# Tuning a minibinder against a Coleophoma RNA ligase superfamily protein

The target is a 2'-5' RNA ligase superfamily-domain-containing protein from Coleophoma.

Target sequence: MQPLIITLRLNAATEAILTALRTRYFPRQLNHLSSHITLFHALPGTSQHLVSHQLQHVTSAMAAFTVQVSSPFAMGKKGVALNVVSSDIGSLHKQLLDAWKAEKIALTSQDDNVKKHAHVTVQNKVGEEVARKTLGELTAQWEPKMATAEGLRLWRYEQGGEWTFLEEFRFQDRNWARQ

Starting binder: MLTEAQRFEGFVRRQRIKAGDLDDYDDDVAADLPGDPSEAEIREAVDALRDLQARYEAWLEATGATDDDI

Modelled complex:
Amino acid sequence: MQPLIITLRLNAATEAILTALRTRYFPRQLNHLSSHITLFHALPGTSQHLVSHQLQHVTSAMAAFTVQVSSPFAMGKKGVALNVVSSDIGSLHKQLLDAWKAEKIALTSQDDNVKKHAHVTVQNKVGEEVARKTLGELTAQWEPKMATAEGLRLWRYEQGGEWTFLEEFRFQDRNWARQ
Amino acid sequence: MLTEAQRFEGFVRRQRIKAGDLDDYDDDVAADLPGDPSEAEIREAVDALRDLQARYEAWLEATGATDDDI
Repeated sequence: MQPLIITLRLNAATEAILTALRTRYFPRQLNHLSSHITLFHALPGTSQHLVSHQLQHVTSAMAAFTVQVSSPFAMGKKGVALNVVSSDIGSLHKQLLDAWKAEKIALTSQDDNVKKHAHVTVQNKVGEEVARKTLGELTAQWEPKMATAEGLRLWRYEQGGEWTFLEEFRFQDRNWARQ
Repeated sequence: MLTEAQRFEGFVRRQRIKAGDLDDYDDDVAADLPGDPSEAEIREAVDALRDLQARYEAWLEATGATDDDI
């Protein structure tokens, strides 16, 4: 059964900006996806109900939070990404990771450890010189942008590499707790 | 020989290759390594995943299992 993917949802305006960067820099023939911030890259498709339940549980108990879409960095030799920084991402990720381990969900080495920071890929699968040029341009032009993490999305990784959207889970409004 | 998690990882890597999402460098692995990984650290991580995939494929052959069994 095809694996599941969990991504962090940002406010629509920020996602549009990041998707535009991806459209500009990602090779068009390979660019099948909008911008995304992956928290878990592959979970067993057979665990979809458990995963959905946990995502609903966590998001029902968590308020939307601020992240910074920060400096660009080289992703190996063939890509460029932007750092996405917030201590709340680390806390969220650890809470979910602990839940996956408690449910004995099989985890890949990419997903079986704590993650304090995330990223959004702007360019991948290009030549090293192209990636280096993109990194230089973004380093000169990109200013850190504050954004709101609004929820989580669940996807299925299809055999052709496309992602099928399955479900969205929204964090609570910042005024939810009146704290 | 292989754990359930190792079989799942071999399966996932095989699906990504079939889709054309992986190549010889595997830059997604580089992005997930901590800090600012060296070229050697990236290569070591990629080599470990290639080895796991080869072991998964050997396990499929030895047992008669297929990707649909994962």

All structures and binding changes here are computational predictions, not laboratory measurements.

## The acidic residues and binder position 8

Trial 1 makes E4F, D21Y and E39D. In the starting binder, the first baseline, Glu4 grazes target Ala106, Asp21 hydrogen-bonds to target Tyr157, and Glu39 forms a salt bridge with target Lys77. The variant ranks far worse and has no reliable binding pose. Losing the Asp21 bond may contribute, but simultaneous mutations cannot be judged separately.

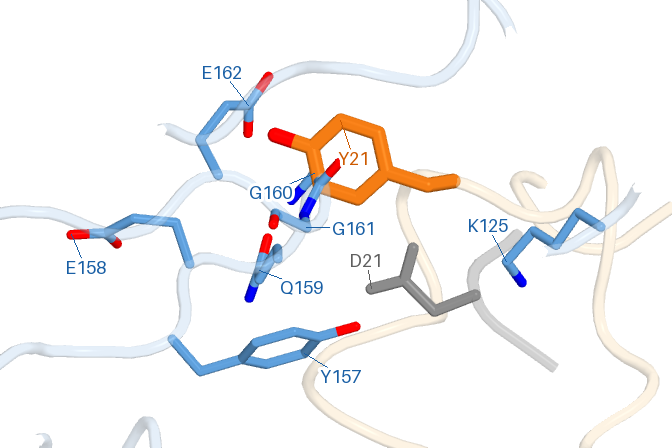
D21Y overlaid on the baseline pose near target Lys125 and Tyr157, with the old side chain gray, the new one orange and target residues blue. These views use one predicted model apiece and draw its polar contacts as dashes; the discussion ignores those that don't recur across predictions.

Trial 2 combines F8H, D32S and A65L. Phe8 rests against target Ala42, Leu43, Pro44, Ala106 and Thr108. Asp32 hydrogen-bonds to target His41 and Gln110 and pairs with Lys115, while Ala65 has no lasting contact. Predicted binding falls sharply, and no dependable complex emerges. Serine cannot replace the charge of Asp32, which is one possible cause.

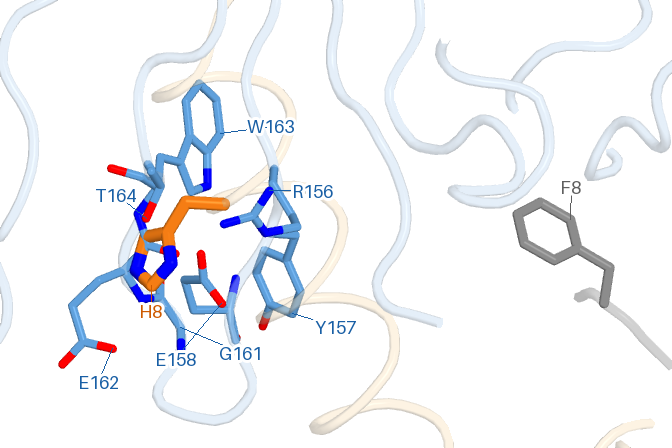
F8H overlaid on the baseline pose, with target Tyr157 and Trp163.

Trial 3 tries F8M, D21I and D28N, changing the same phenylalanine, the partner of target Tyr157, and an aspartate that brushes target Met75 and Gln110. It ranks far worse. Met8 keeps most of the packing and Asn28 bonds to target Asn124, but Ile21 cannot hydrogen-bond to Tyr157, and binder Val12 leaves target Pro3 and Ala42. These losses probably outweigh the gains.

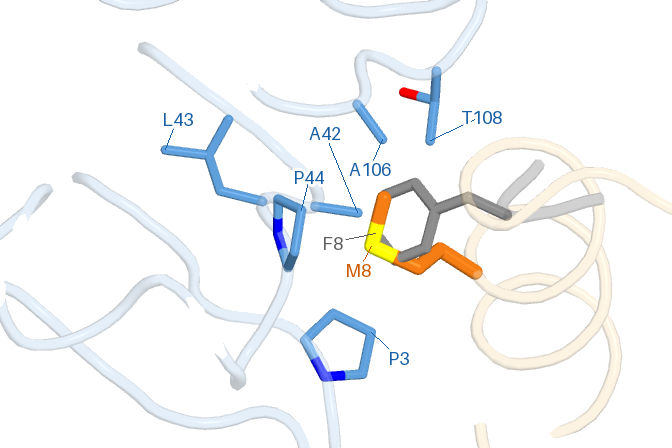
F8M among target Pro3, Leu43, Pro44 and Ala106.

Trial 4 introduces E9Y, D23N and E39Y. Glu9 lies against target Thr108 and bonds to the side chain and backbone of Ser109, while Asp23 and Glu39 pair with target Lys78 and Lys77. The set is expected to reduce affinity greatly. The pose is uncertain, perhaps because three carboxylates with target partners disappear together.

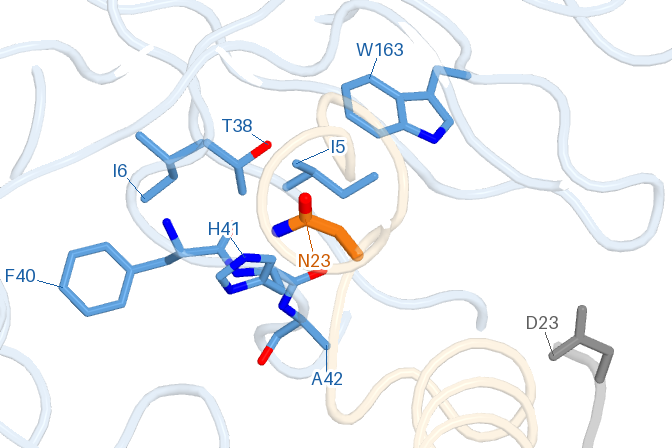
D23N overlaid on the baseline pose, with target Phe40 and His41.

Trial 5 makes F8H, R16Y and D28E. Phe8 occupies the patch around target Pro44, Arg16 leans on target Tyr157, and Asp28 hardly reaches the target. This design ranks better, and all three mutations enter the baseline. His8 stays against target Pro44 and Ala106 and adds a bond to the Ala42 backbone, while Tyr16 keeps the Tyr157 contact. Glu28 touches target His41, bonds to His119 and uses its backbone to bond to Gln110. Its extra methylene plausibly provides reach that aspartate lacks.

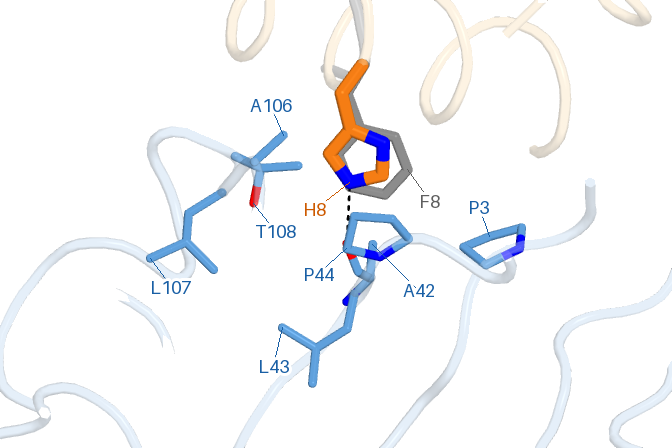
F8H beside target Ala42, Pro44, Ala106 and Leu107.

## Where helices 1 and 2 meet target Pro3 and Gln110

Trial 6 applies V12T, Y16F and D27E. Val12 contacts target Pro3 and Ala42, Tyr16 meets target Tyr157, and Asp27 bonds to target Asn124. These conservative changes are predicted to diminish binding severely, leaving no trustworthy pose. A hydroxyl in valine's nonpolar site could be unfavorable.

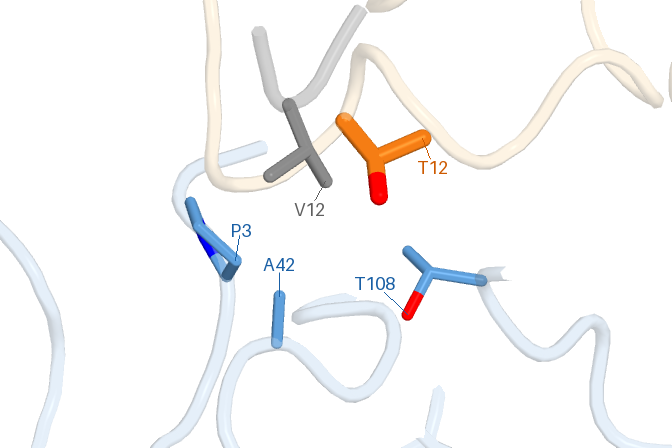
V12T overlaid on the baseline pose near target Pro3, Ala42 and Thr108.

Trial 7 brings E9K, Q15R and L49I. Glu9 bonds to target Ser109, which Leu49 only skims, and Gln15 touches target Gln2 and Tyr157. The variant ranks far worse and cannot be placed reliably. Lysine cannot accept hydrogen bonds as glutamate does, which may undo the link to Ser109.

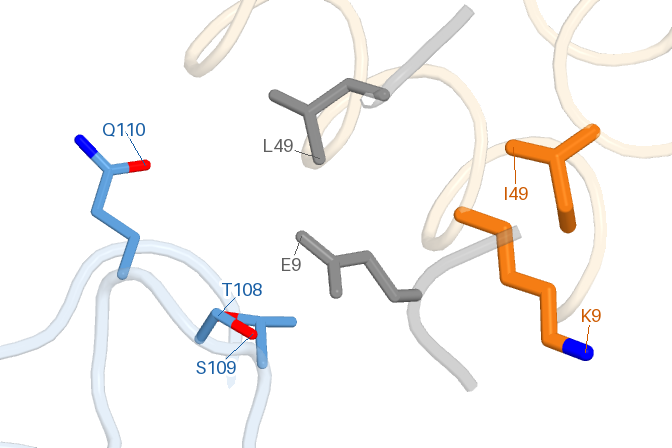
E9K and L49I with target Thr108, Ser109 and Gln110.

Trial 8 tests Q15L, E28N and V29L. Gln15 sits against target Gln2 and Tyr157, Glu28 engages target His41, Gln110 and His119, and Val29 also meets Gln110. Expected affinity drops steeply. The binder shifts: Leu15 finds target Pro3, but Asn28 makes only faint contact, Leu29 has no steady partner, and binder Asp27 and Asp32 lose hydrogen bonds. The polar network of helix 2 appears to unravel.

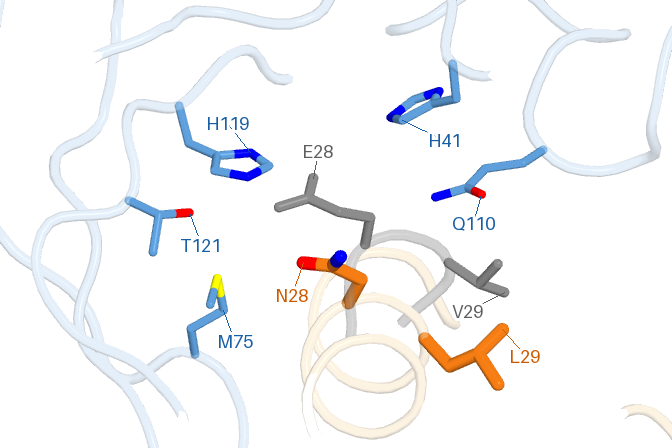
E28N and V29L with target His41, Gln110 and His119.

Trial 9 pairs the reversions H8F and Y16R with F11Y. His8 bonds to target Ala42, Tyr16 contacts target Tyr157, and Phe11 rests on target Met1. The result ranks worse. Tyr11 gains bonds to target Met1 and Gln2, and Arg16 to the target's His41 backbone, yet the Ala42 bond goes and binder Val12 loses target Pro3. The new bonds apparently fail to compensate.

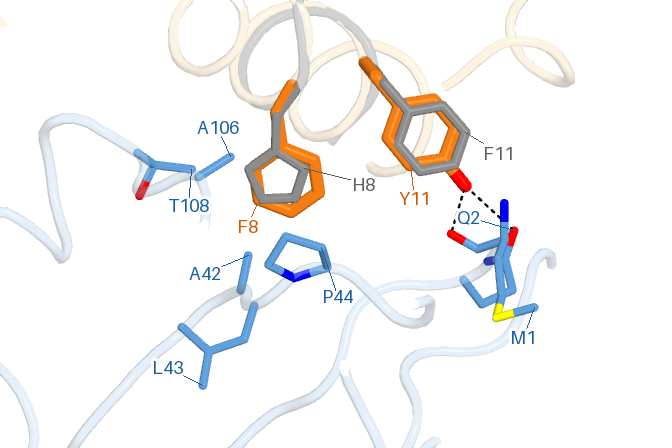
H8F and F11Y with target Met1, Gln2, Ala42 and Pro44.

Trial 10 makes V12F, D21L and D32L. Val12 adjoins target Pro3 and Ala42, Asp21 bonds to target Tyr157, and Asp32 engages target His41, Gln110 and Lys115. The trio is predicted to diminish binding greatly, and no credible pose results. Leucine resembles aspartate in shape but offers neither charge nor side-chain hydrogen bonds, a likely liability here.

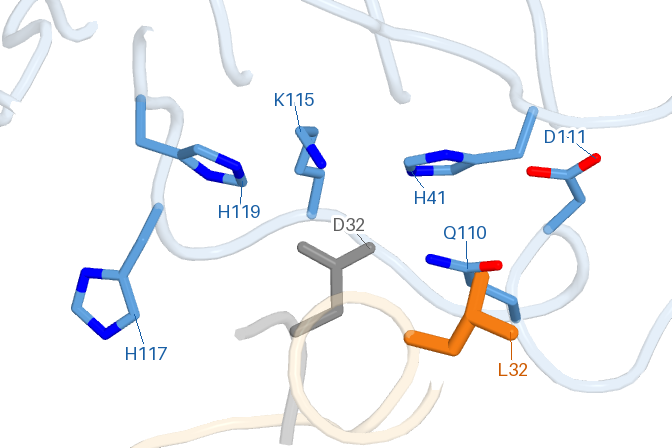
D32L overlaid on the baseline pose near target His41, Gln110 and Lys115.

## The target's Ser109 loop

Trial 11 combines E9I, V12Q and Q15A, at residues that contact target Ser109, Pro3 and Gln2, respectively. It ranks far worse, with the binding mode unresolved. A nonpolar group at a hydrogen-bonding site and an amide at a nonpolar one may both be mismatched.

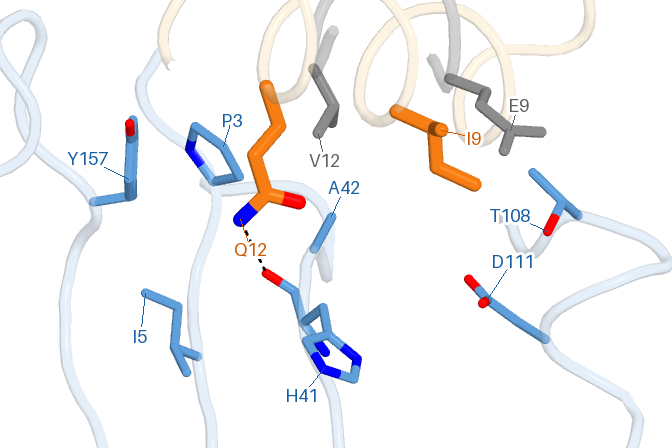
E9I and V12Q with target Pro3, Ala42 and Thr108.

Trial 12 introduces E9Q, A19Y and D21H. Glu9 holds target Ser109, Ala19 nestles against target Tyr157 and Gly160, and Asp21 bonds to that tyrosine. Predicted affinity is much lower, and the placement is doubtful. Crowding at position 19 or the loss of two negative charges could be responsible.

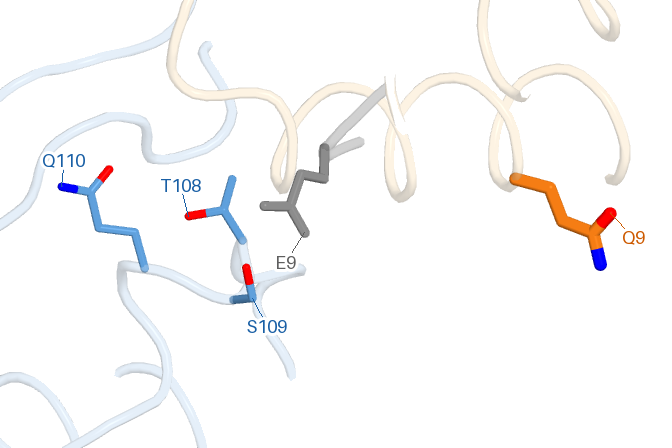
E9Q overlaid on the baseline pose beside target Thr108, Ser109 and Gln110.

Trial 13 tries E9H, F11Y and V29L, where the old side chains meet target Ser109, Met1 and Gln110, respectively. The design ranks far worse. Tyr11 again bonds to target Met1 and Gln2, and Leu29 retains Gln110. However, His9 keeps only the backbone bond to Ser109, and binder Glu28 loses its bond to Gln110. These modest changes do not fully explain so large a drop.

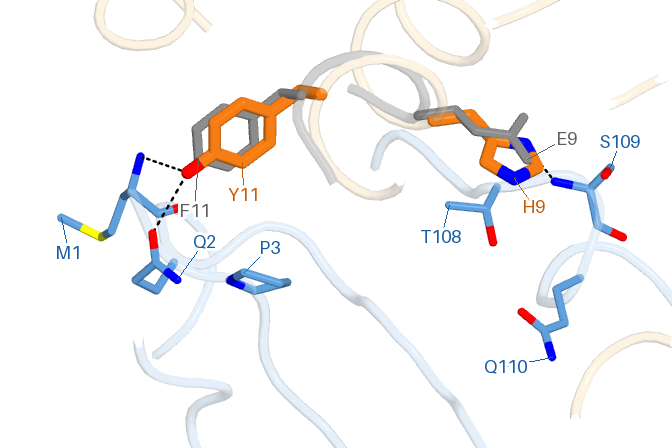
E9H and F11Y with target Met1, Gln2 and Ser109.

## The target's N-terminus and the polar face of helix 2

Trial 14 makes V12W, Y16M and E28S. Val12 touches target Pro3 and Ala42, Tyr16 meets target Tyr157, and Glu28 reaches target His41 and His119. The changes are expected to reduce affinity. Trp12 is accommodated, extending to target Thr108 and Tyr157, and Met16 keeps its contact. Ser28 bonds to target Gln110 but misses both histidines, so its short reach may be the cost.

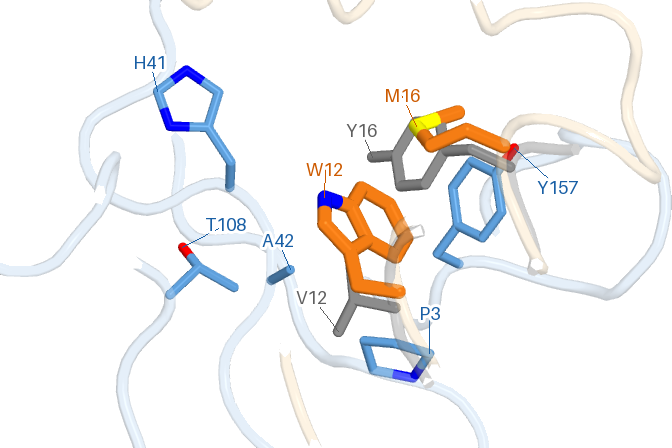
V12W and Y16M with target Pro3, Ala42 and Tyr157.

Trial 15 applies F11Q, V12L and P34V. Phe11 covers target Met1, Val12 meets target Pro3 and Ala42, and Pro34 sits in a binder loop without steady target contact. The variant ranks far worse and yields no convincing complex. Lost aromatic packing or a more flexible loop might contribute.

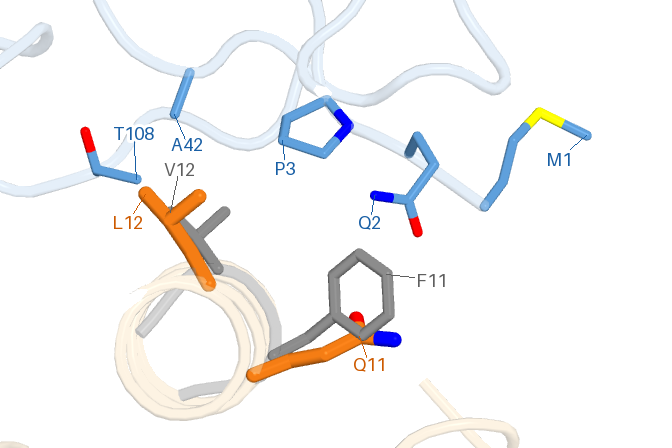
V12L and F11Q near target Met1, Gln2 and Pro3.

Trial 16 brings F11Y, I17K and V29Y. Phe11 contacts target Met1, Ile17 has no stable target partner, and Val29 touches target Gln110. The combination is predicted to boost binding and becomes the baseline. Tyr11 keeps the Met1 packing and bonds to the backbones of target Met1 and Gln2 and to the Gln2 side chain. Tyr29 spans target Ser109 and Gln110, while Lys17 makes no lasting contact. Binder Asp21 now pairs with target Lys125, and binder Asp24 replaces Asp27 in bonding to target Asn124. Because F11Y also appears in two poorer variants, any benefit probably depends on the accompanying mutations.

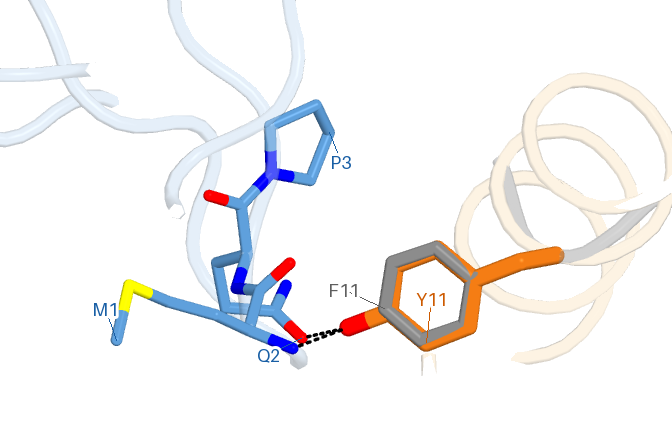
F11Y beside target Met1, Gln2 and Pro3.

Trial 17 tests V12A, Q15N and D32Y. Val12 fits against target Pro3, Ala42 and Thr108, Gln15 makes only glancing contacts, and Asp32 engages target Gln110 and Lys115. This design ranks far worse, with no well-defined pose. Less packing and a missing salt bridge are plausible causes.

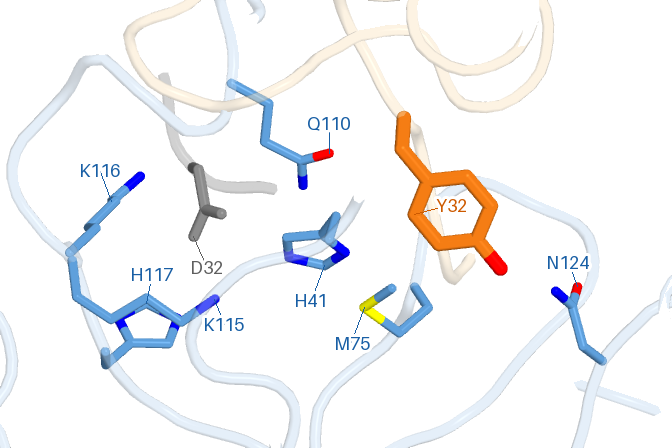
D32Y overlaid on the baseline pose near target His41, Gln110 and Lys115.

## The whole interface

The best design comes from trial 16. It carries F8H, F11Y, R16Y, I17K, D28E and V29Y, ranks far better than the start and has a confidently predicted interface.

Final binder: MLTEAQRHEGYVRRQYKKAGDLDDYDDEYAADLPGDPSEAEIREAVDALRDLQARYEAWLEATGATDDDI

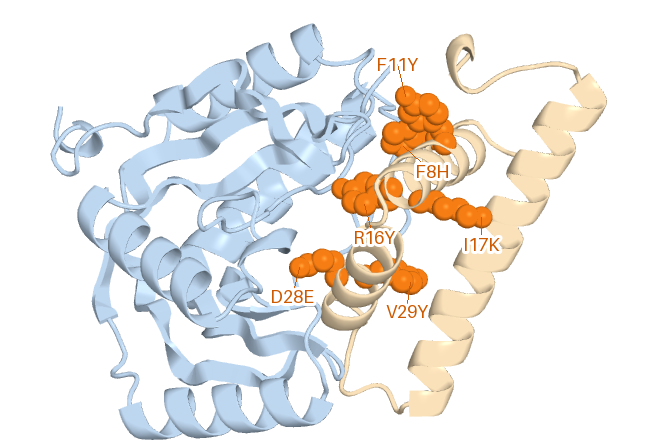
The final complex, with the target pale blue, the binder pale orange and the mutated side chains as orange spheres.

On binder helix 1, the predictions favor rings that both pack and hydrogen-bond: His8 at target Ala42 and Pro44, and Tyr11 at target Met1 and Gln2. They also favor Glu9 at target Ser109, a nonpolar Val12 against target Pro3, Tyr16 against target Tyr157 and a small Ala19 beside target Gly160.

On helix 2, they favor well-placed carboxylates: Asp21 for target Tyr157 and Lys125, Asp24 for target Asn124 and Lys125, the longer Glu28 for target His119, and Asp32 for target Gln110 and Lys115. Binder Tyr29 adds a broad surface against the target's Ser109 loop.

The predictions discourage replacing binder Glu9, Val12, Asp21 or Asp32, or shortening Glu28, since every variant that does so ranks lower. No mutation is tested alone, so these preferences are inferred from combinations.